Mutating a minibinder against a Chloroflexota peroxiredoxin

Our target was a peroxiredoxin from Chloroflexota, a member of a family of enzymes that reduce peroxides. The site was a largely hydrophobic surface formed by loops, with contributions from helices and strands.

The target sequence, possibly one domain of the protein, was: MPLQVGNRIPEFSFFDSNHKERNSKEFIGTKTLFAFFPGAFTDVCTDELCQIDNMMNRFNDSGVKVVGISSDSPFVLNAWATQNGISYDLISDYNLDCIDAFGVSFTGLAGLSNYRSSNRAVFVADQDGILVYSWMGEHPGIIPDYDSILNHI

The starting design, a 65-residue minibinder with two helices, was: SMGYTREQLERILANLRAAEASLQAKIADMEENGEAESEPKAWNLANLMLSHVQKARREVEEALQ

Computed backbone of the complex, before any changes:
Amino acid sequence: MPLQVGNRIPEFSFFDSNHKERNSKEFIGTKTLFAFFPGAFTDVCTDELCQIDNMMNRFNDSGVKVVGISSDSPFVLNAWATQNGISYDLISDYNLDCIDAFGVSFTGLAGLSNYRSSNRAVFVADQDGILVYSWMGEHPGIIPDYDSILNHI
Amino acid sequence: SMGYTREQLERILANLRAAEASLQAKIADMEENGEAESEPKAWNLANLMLSHVQKARREVEEALQ
């Protein structure tokens, strides 16, 4: 079950795509959008990341920090971000701990039986780390409507 | 070492090796079943994912040396 509106974001430490160790406590004090995606180097995830990147000025003007999260290693995420000019933070959840804590695990991406990754999901936490938006796609092929999300948060 | 402990790099390497093995097994299964021809998008996706996992694995192996 994915986390719901009113739940507190879990505490976690992570490495980002620039190989920096960080902690989720940094998201307290700033409204943050968490975009979970199934994997780097897929057409659907690349299209989604380009949508977010095209909207980055609107997120910044609204005071919303954006982070992307997948189970790819920091090394895979770095290569993907560099290749595609991705400007916002990417979090490596290579142990699947964050994905499991948010309740957004998916098995069978692209027919890869027993391959566990993130489903596509979006959460927005307020300045206190409390979720004010929670969405998970029925399957990883469904891209969320980021315009609608930004207008409601 | 980009700020990783040796233990963190070893965990990343283990995860990359597991992903690599899973993708290799899936690709082999698809080849045996003729799915490289009948499911070309899934075939191409699995191979693309494998190539990036292998590249990352080599980088981590070098960092552990």

Every structure and every effect on binding described here came from computation, and none was measured.

In the starting model, the binder's N-terminal loop lay against the target's Phe15, His19, Pro74 and Phe75. Its first helix ran past the target's Phe75 and Tyr94 toward Leu112, while its second covered the target's Phe41 and also reached Leu112 and Phe75. A script chose the mutations, and each mutant was compared with its parent, the best design up to that point.

The first mutant combined R11V and I12K in the first helix. The binder's Arg11 had only grazed the target's Tyr94 and Asn95, whereas Ile12 nestled against the target's Pro74, Phe75 and Tyr94. Predicted affinity decreased, and the mutant could not be placed reliably on the target. A charged lysine among those rings was a plausible cause, though this pair alone could not separate the two mutations.

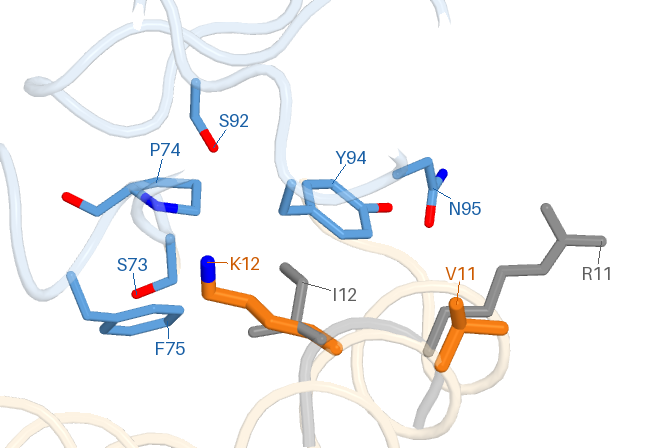
R11V and I12K laid onto the parent's pose, with old side chains in gray, new ones in orange, and target residues, including Pro74, Phe75, Tyr94 and Asn95, in blue. Each close-up shows one of several predicted models, with close polar atoms joined by dashes; the discussion ignores those that don't recur across predictions.

Next, L48A shortened a leucine in the second helix that rested on the target's Phe41. Predicted binding was essentially unchanged, and the parent was kept. The alanine scarcely reached Phe41, and the binder's Ala56 lost contact with the target's Phe75, so neither contact seemed to contribute much.

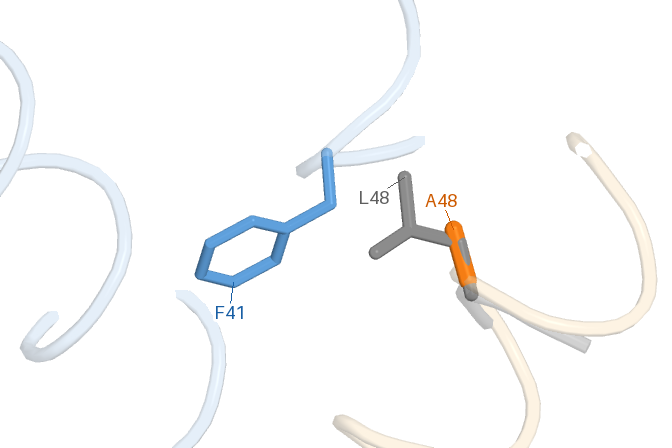
L48A beside the target's Phe41.

R11H and I12L returned to the arginine at the edge of the target's Tyr94 and Asn95 and the isoleucine against its Pro74, Phe75 and Tyr94. Together they were predicted to be harmful. No dependable bound structure emerged. Leucine is as hydrophobic as isoleucine but branches differently, so shape may have mattered at position 12, although the histidine could also have been responsible.

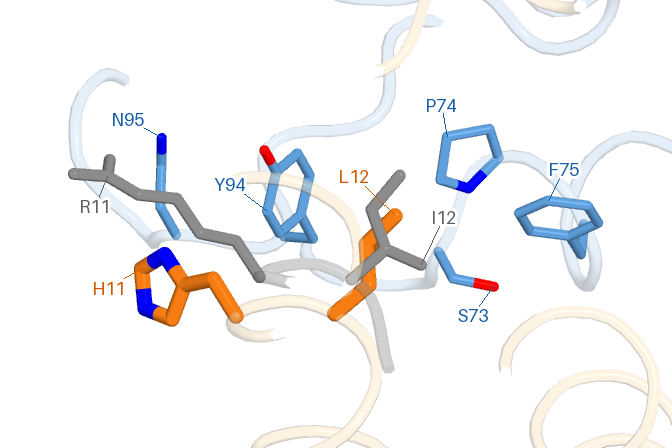
R11H and I12L near the target's Pro74, Phe75, Tyr94 and Asn95.

R11V was then made alone, replacing the arginine that brushed the target's Tyr94 and Asn95. It was predicted to be harmless, with no clear gain, and was not carried forward. The valine sat against Tyr94, while the binder's Ile12 and Leu16 lost touch with the target's Pro74 and Ser73, respectively. This tolerance pointed to I12K as the likelier liability in the first mutant.

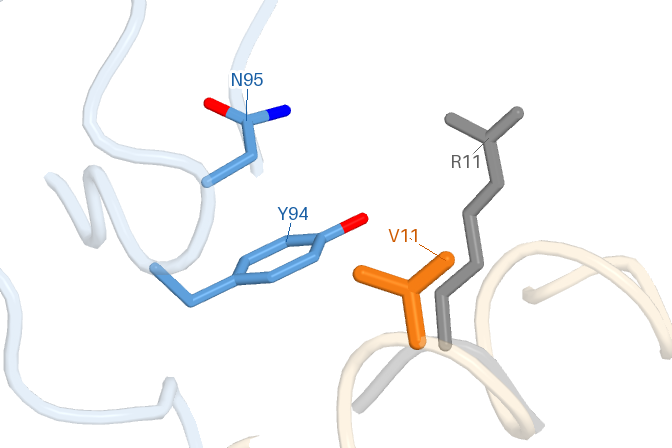
R11V with the target's Tyr94 and Asn95.

H52P put a proline into the second helix, where the histidine had leaned on the target's Phe41. Predicted affinity increased greatly, and this mutant became the parent. The proline kept the Phe41 contact, the binder's Arg11 gained a hydrogen bond to the target's Asn95, and the binder's Ala56 came away from the target's Phe75. Proline usually disrupts a helix, because it lacks a backbone amide hydrogen. Here its compact, nonpolar ring may have suited the phenylalanine, or a bend may have seated the binder better.

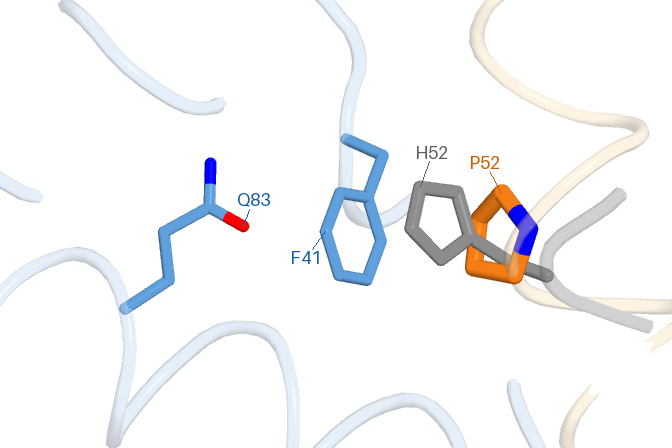
H52P with the target's Phe41 and Gln83.

On that background, Y4F removed a hydroxyl group from the binder's N-terminal loop. The tyrosine had touched the target's Phe15, His19, Pro74 and Phe75 and formed a hydrogen bond with His19. The mutation was predicted to destabilize the complex severely, leaving no trustworthy binding arrangement. Since phenylalanine retains the ring, the missing hydrogen bond was the likeliest explanation.

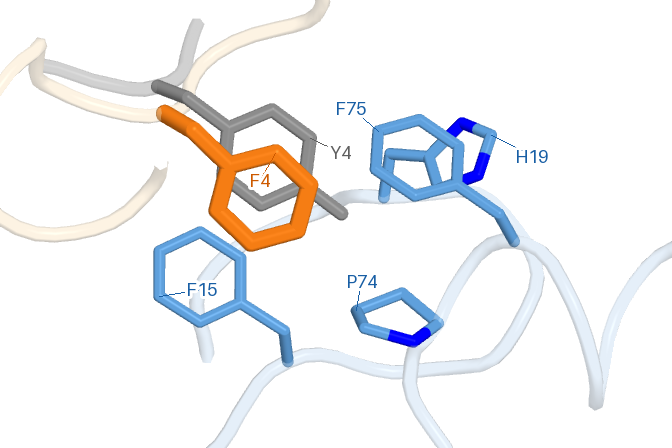
Y4F among the target's Phe15, His19, Pro74 and Phe75.

E59W replaced a glutamate in the second helix that, in this parent, lay against the target's Phe75. Predicted affinity was lower. The tryptophan also touched Phe75, but the binder's Met2 lost its own contact with that ring, perhaps crowded out by the bulky indole.

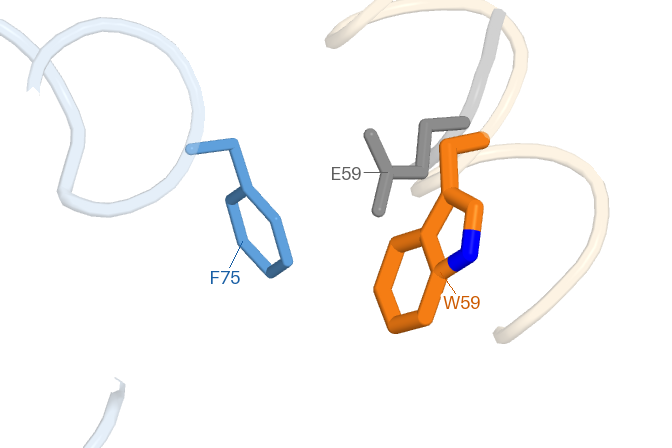
E59W next to the target's Phe75.

E59K reversed the charge of the same glutamate alongside the target's Phe75. Predicted binding was reduced. The lysine still reached the ring, but the binder's Met2 again let go of it, and the binder's Arg11 lost its hydrogen bond to the target's Asn95. Both replacements may have disturbed the surrounding packing, though the contacts did not reveal why glutamate was preferred.

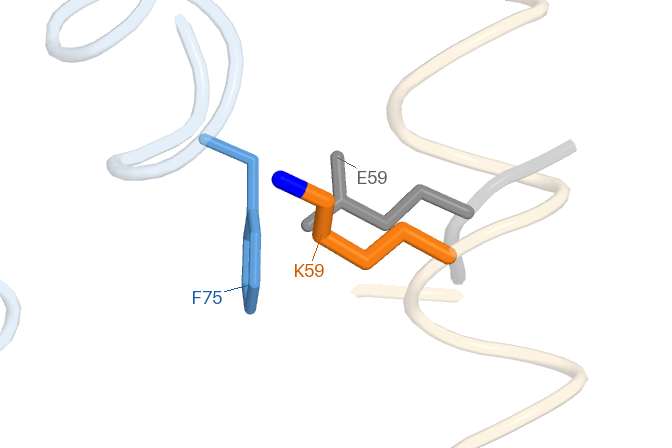
E59K next to the target's Phe75.

Another mutant paired R11L with E59K. In the parent, the arginine lay against the target's Tyr94 and Asn95, hydrogen bonding to the latter, and the glutamate touched the target's Phe75. Predicted affinity fell steeply, and the binder's position became uncertain. The drop exceeded that for E59K alone, suggesting that replacing the arginine with leucine carried an additional cost in this background.

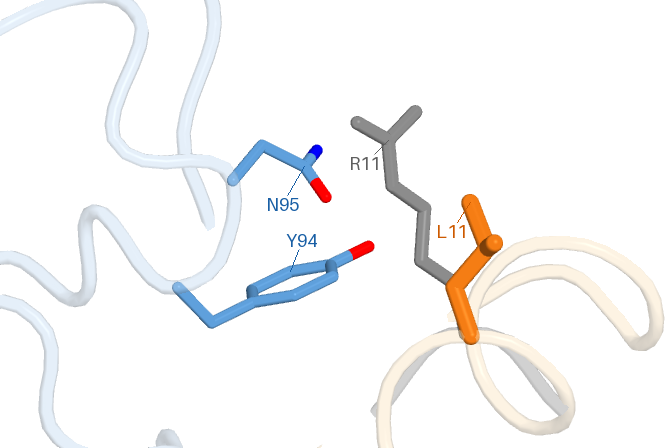
R11L laid onto the parent's pose, near the target's Tyr94 and Asn95.

L9Q exchanged a first-helix leucine, in contact with the target's Phe75, for glutamine. This was predicted to be very harmful. There was no reliable complex to inspect, but a polar amide was probably a poor substitute for hydrocarbon against an aromatic ring.

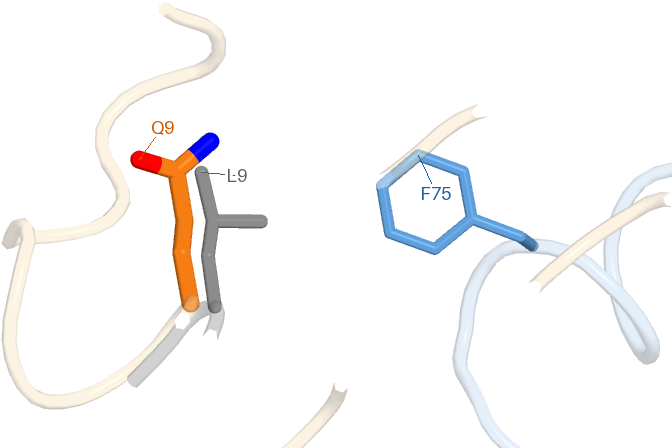
L9Q beside the target's Phe75.

Y4M and K26Y altered opposite ends of the interface. The tyrosine had sat among the target's Phe15, His19, Pro74 and Phe75, with its hydrogen bond to His19, and the lysine had rested on the target's Gly111 and Leu112. Predicted binding was greatly reduced, with no convincing placement of the binder. Given the result for Y4F, losing the tyrosine could have been enough, and the effect of K26Y remained unknown.

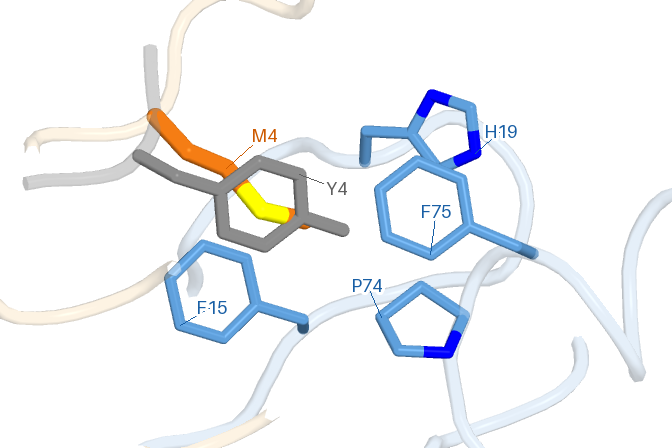
Y4M among the target's Phe15, His19, Pro74 and Phe75.

N15M changed an asparagine in the first helix that made a hydrogen bond to the backbone of the target's Tyr94. Predicted affinity was much lower, and the bound geometry was unresolved. Methionine has no side-chain amide, so it presumably left that backbone group without its partner.

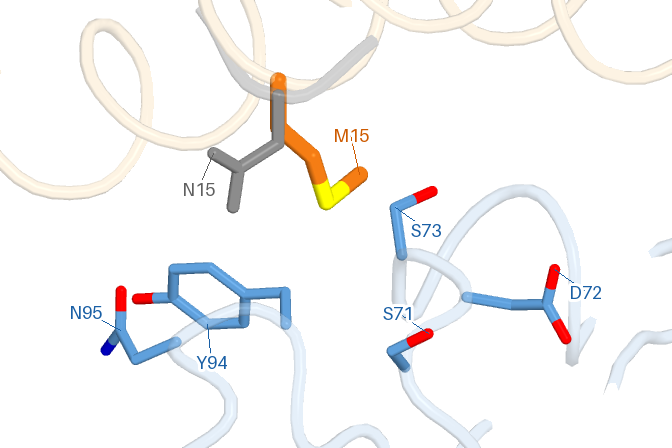
N15M near the target's Ser71, Asp72, Ser73, Tyr94 and Asn95.

A46L enlarged an alanine in the second helix that had no consistent contact with the target. It was predicted to stabilize the complex substantially, and it joined H52P in the parent. The leucine reached the target's Leu112, probably burying hydrophobic surface that the alanine's methyl group had been too short to cover.

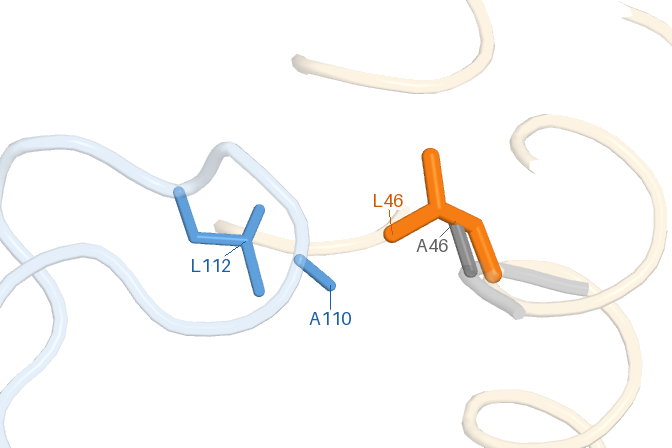
A46L with the target's Ala110 and Leu112.

Then came Q8R, at a first-helix glutamine that lay on the target's Phe15. Predicted affinity decreased sharply. The model gave no firm position for the binder, so the cause was unclear, although a longer, charged side chain may have fitted badly beside that ring.

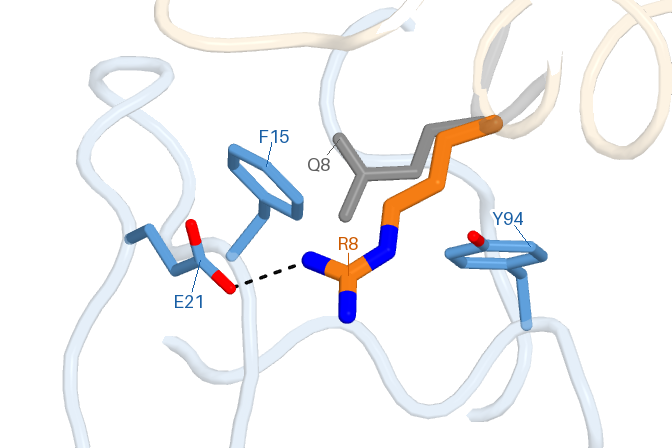
Q8R near the target's Phe15, Glu21 and Tyr94.

N15D revisited the asparagine that hydrogen bonded to the backbone of the target's Tyr94, turning its amide into a carboxylate. The result was a large reduction in predicted binding, without a credible bound structure. Aspartate has nearly the same shape as asparagine, but its charged side chain cannot donate a hydrogen bond. Taken with N15M, this suggested that the position needed a donor.

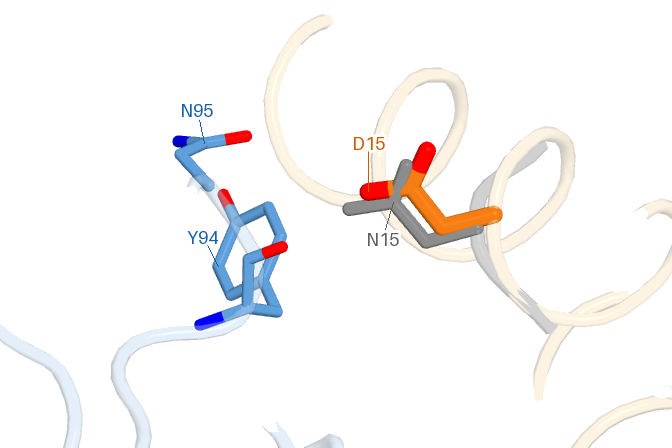
N15D laid onto the parent's pose, by the target's Tyr94 and Asn95.

L23I and A63L changed one residue in each helix. The leucine had contacted the target's Leu112, while the alanine had no lasting partner on the target. Predicted binding was improved, and both mutations passed into the parent. The binder's Ile23 only skimmed Leu112, its new Leu63 met the target's Phe75, and its Met49 picked up a contact with the target's Tyr115. Extra hydrophobic cover for Phe75 was an appealing explanation, but neither mutation was tested alone.

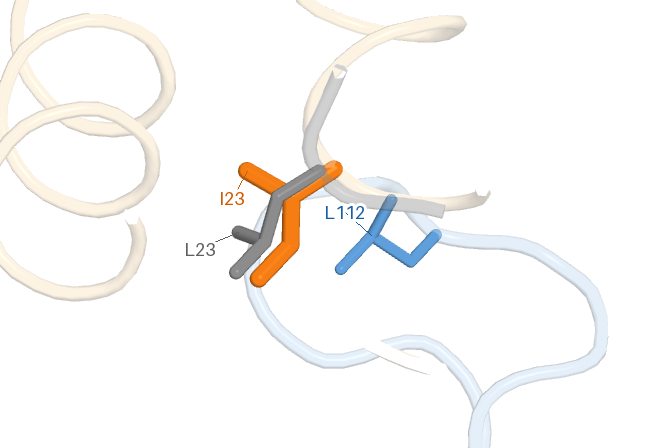
L23I beside the target's Leu112.

L9N put asparagine in place of the first-helix leucine that touched the target's Phe75. It was predicted to destabilize the complex strongly, and no well-defined binding mode remained. As with glutamine, a polar amide seemed unable to replace the leucine's hydrophobic packing.

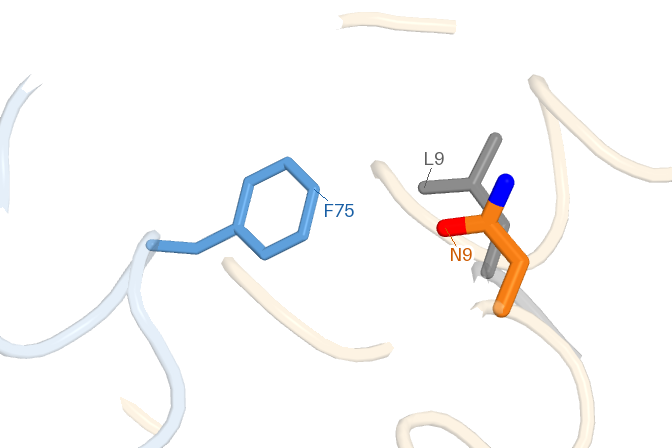
L9N beside the target's Phe75.

The best design overall therefore carried L23I, A46L, H52P and A63L. Its predicted affinity was far higher than that of the starting design, and its interface was modelled with confidence.

Its sequence was: SMGYTREQLERILANLRAAEASIQAKIADMEENGEAESEPKAWNLLNLMLSPVQKARREVEELLQ

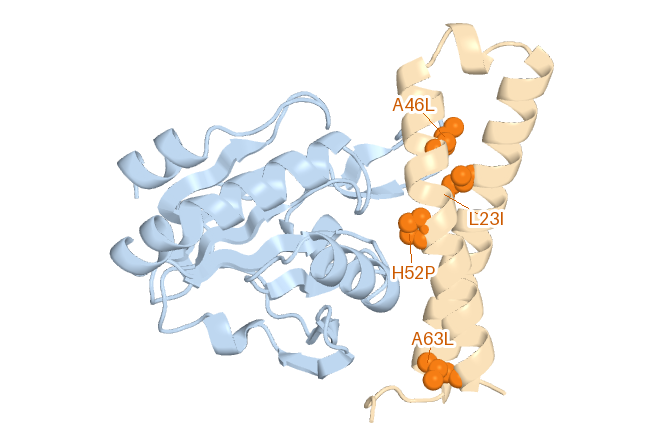
The whole final complex, with the target in pale blue, the binder in pale orange, and the side chains changed by L23I, A46L, H52P and A63L as orange spheres.

So what did this target want from a binder? The predictions favored hydrophobic cover around the target's Phe75, supplied by the binder's Leu9 and Ile12 together with Met2, Tyr4, Val60 and Leu63. They also favored proline at binder position 52 against the target's Phe41, and leucine at position 46 against the target's Ala110 and Leu112. Two polar interactions appeared to anchor that packing: the hydroxyl of the binder's Tyr4 with the target's His19, and the amide of the binder's Asn15 with the backbone of the target's Tyr94.

On the binder, alanine at position 48 and valine at position 11 were each tolerated, at least in the starting design. The predictions argued against replacing Tyr4 or Asn15, even with close chemical relatives, and against polar amides at position 9, arginine at position 8, and tryptophan or lysine in place of Glu59. With less certainty, because it was only ever mutated alongside its neighbor, they also favored leaving Ile12 alone.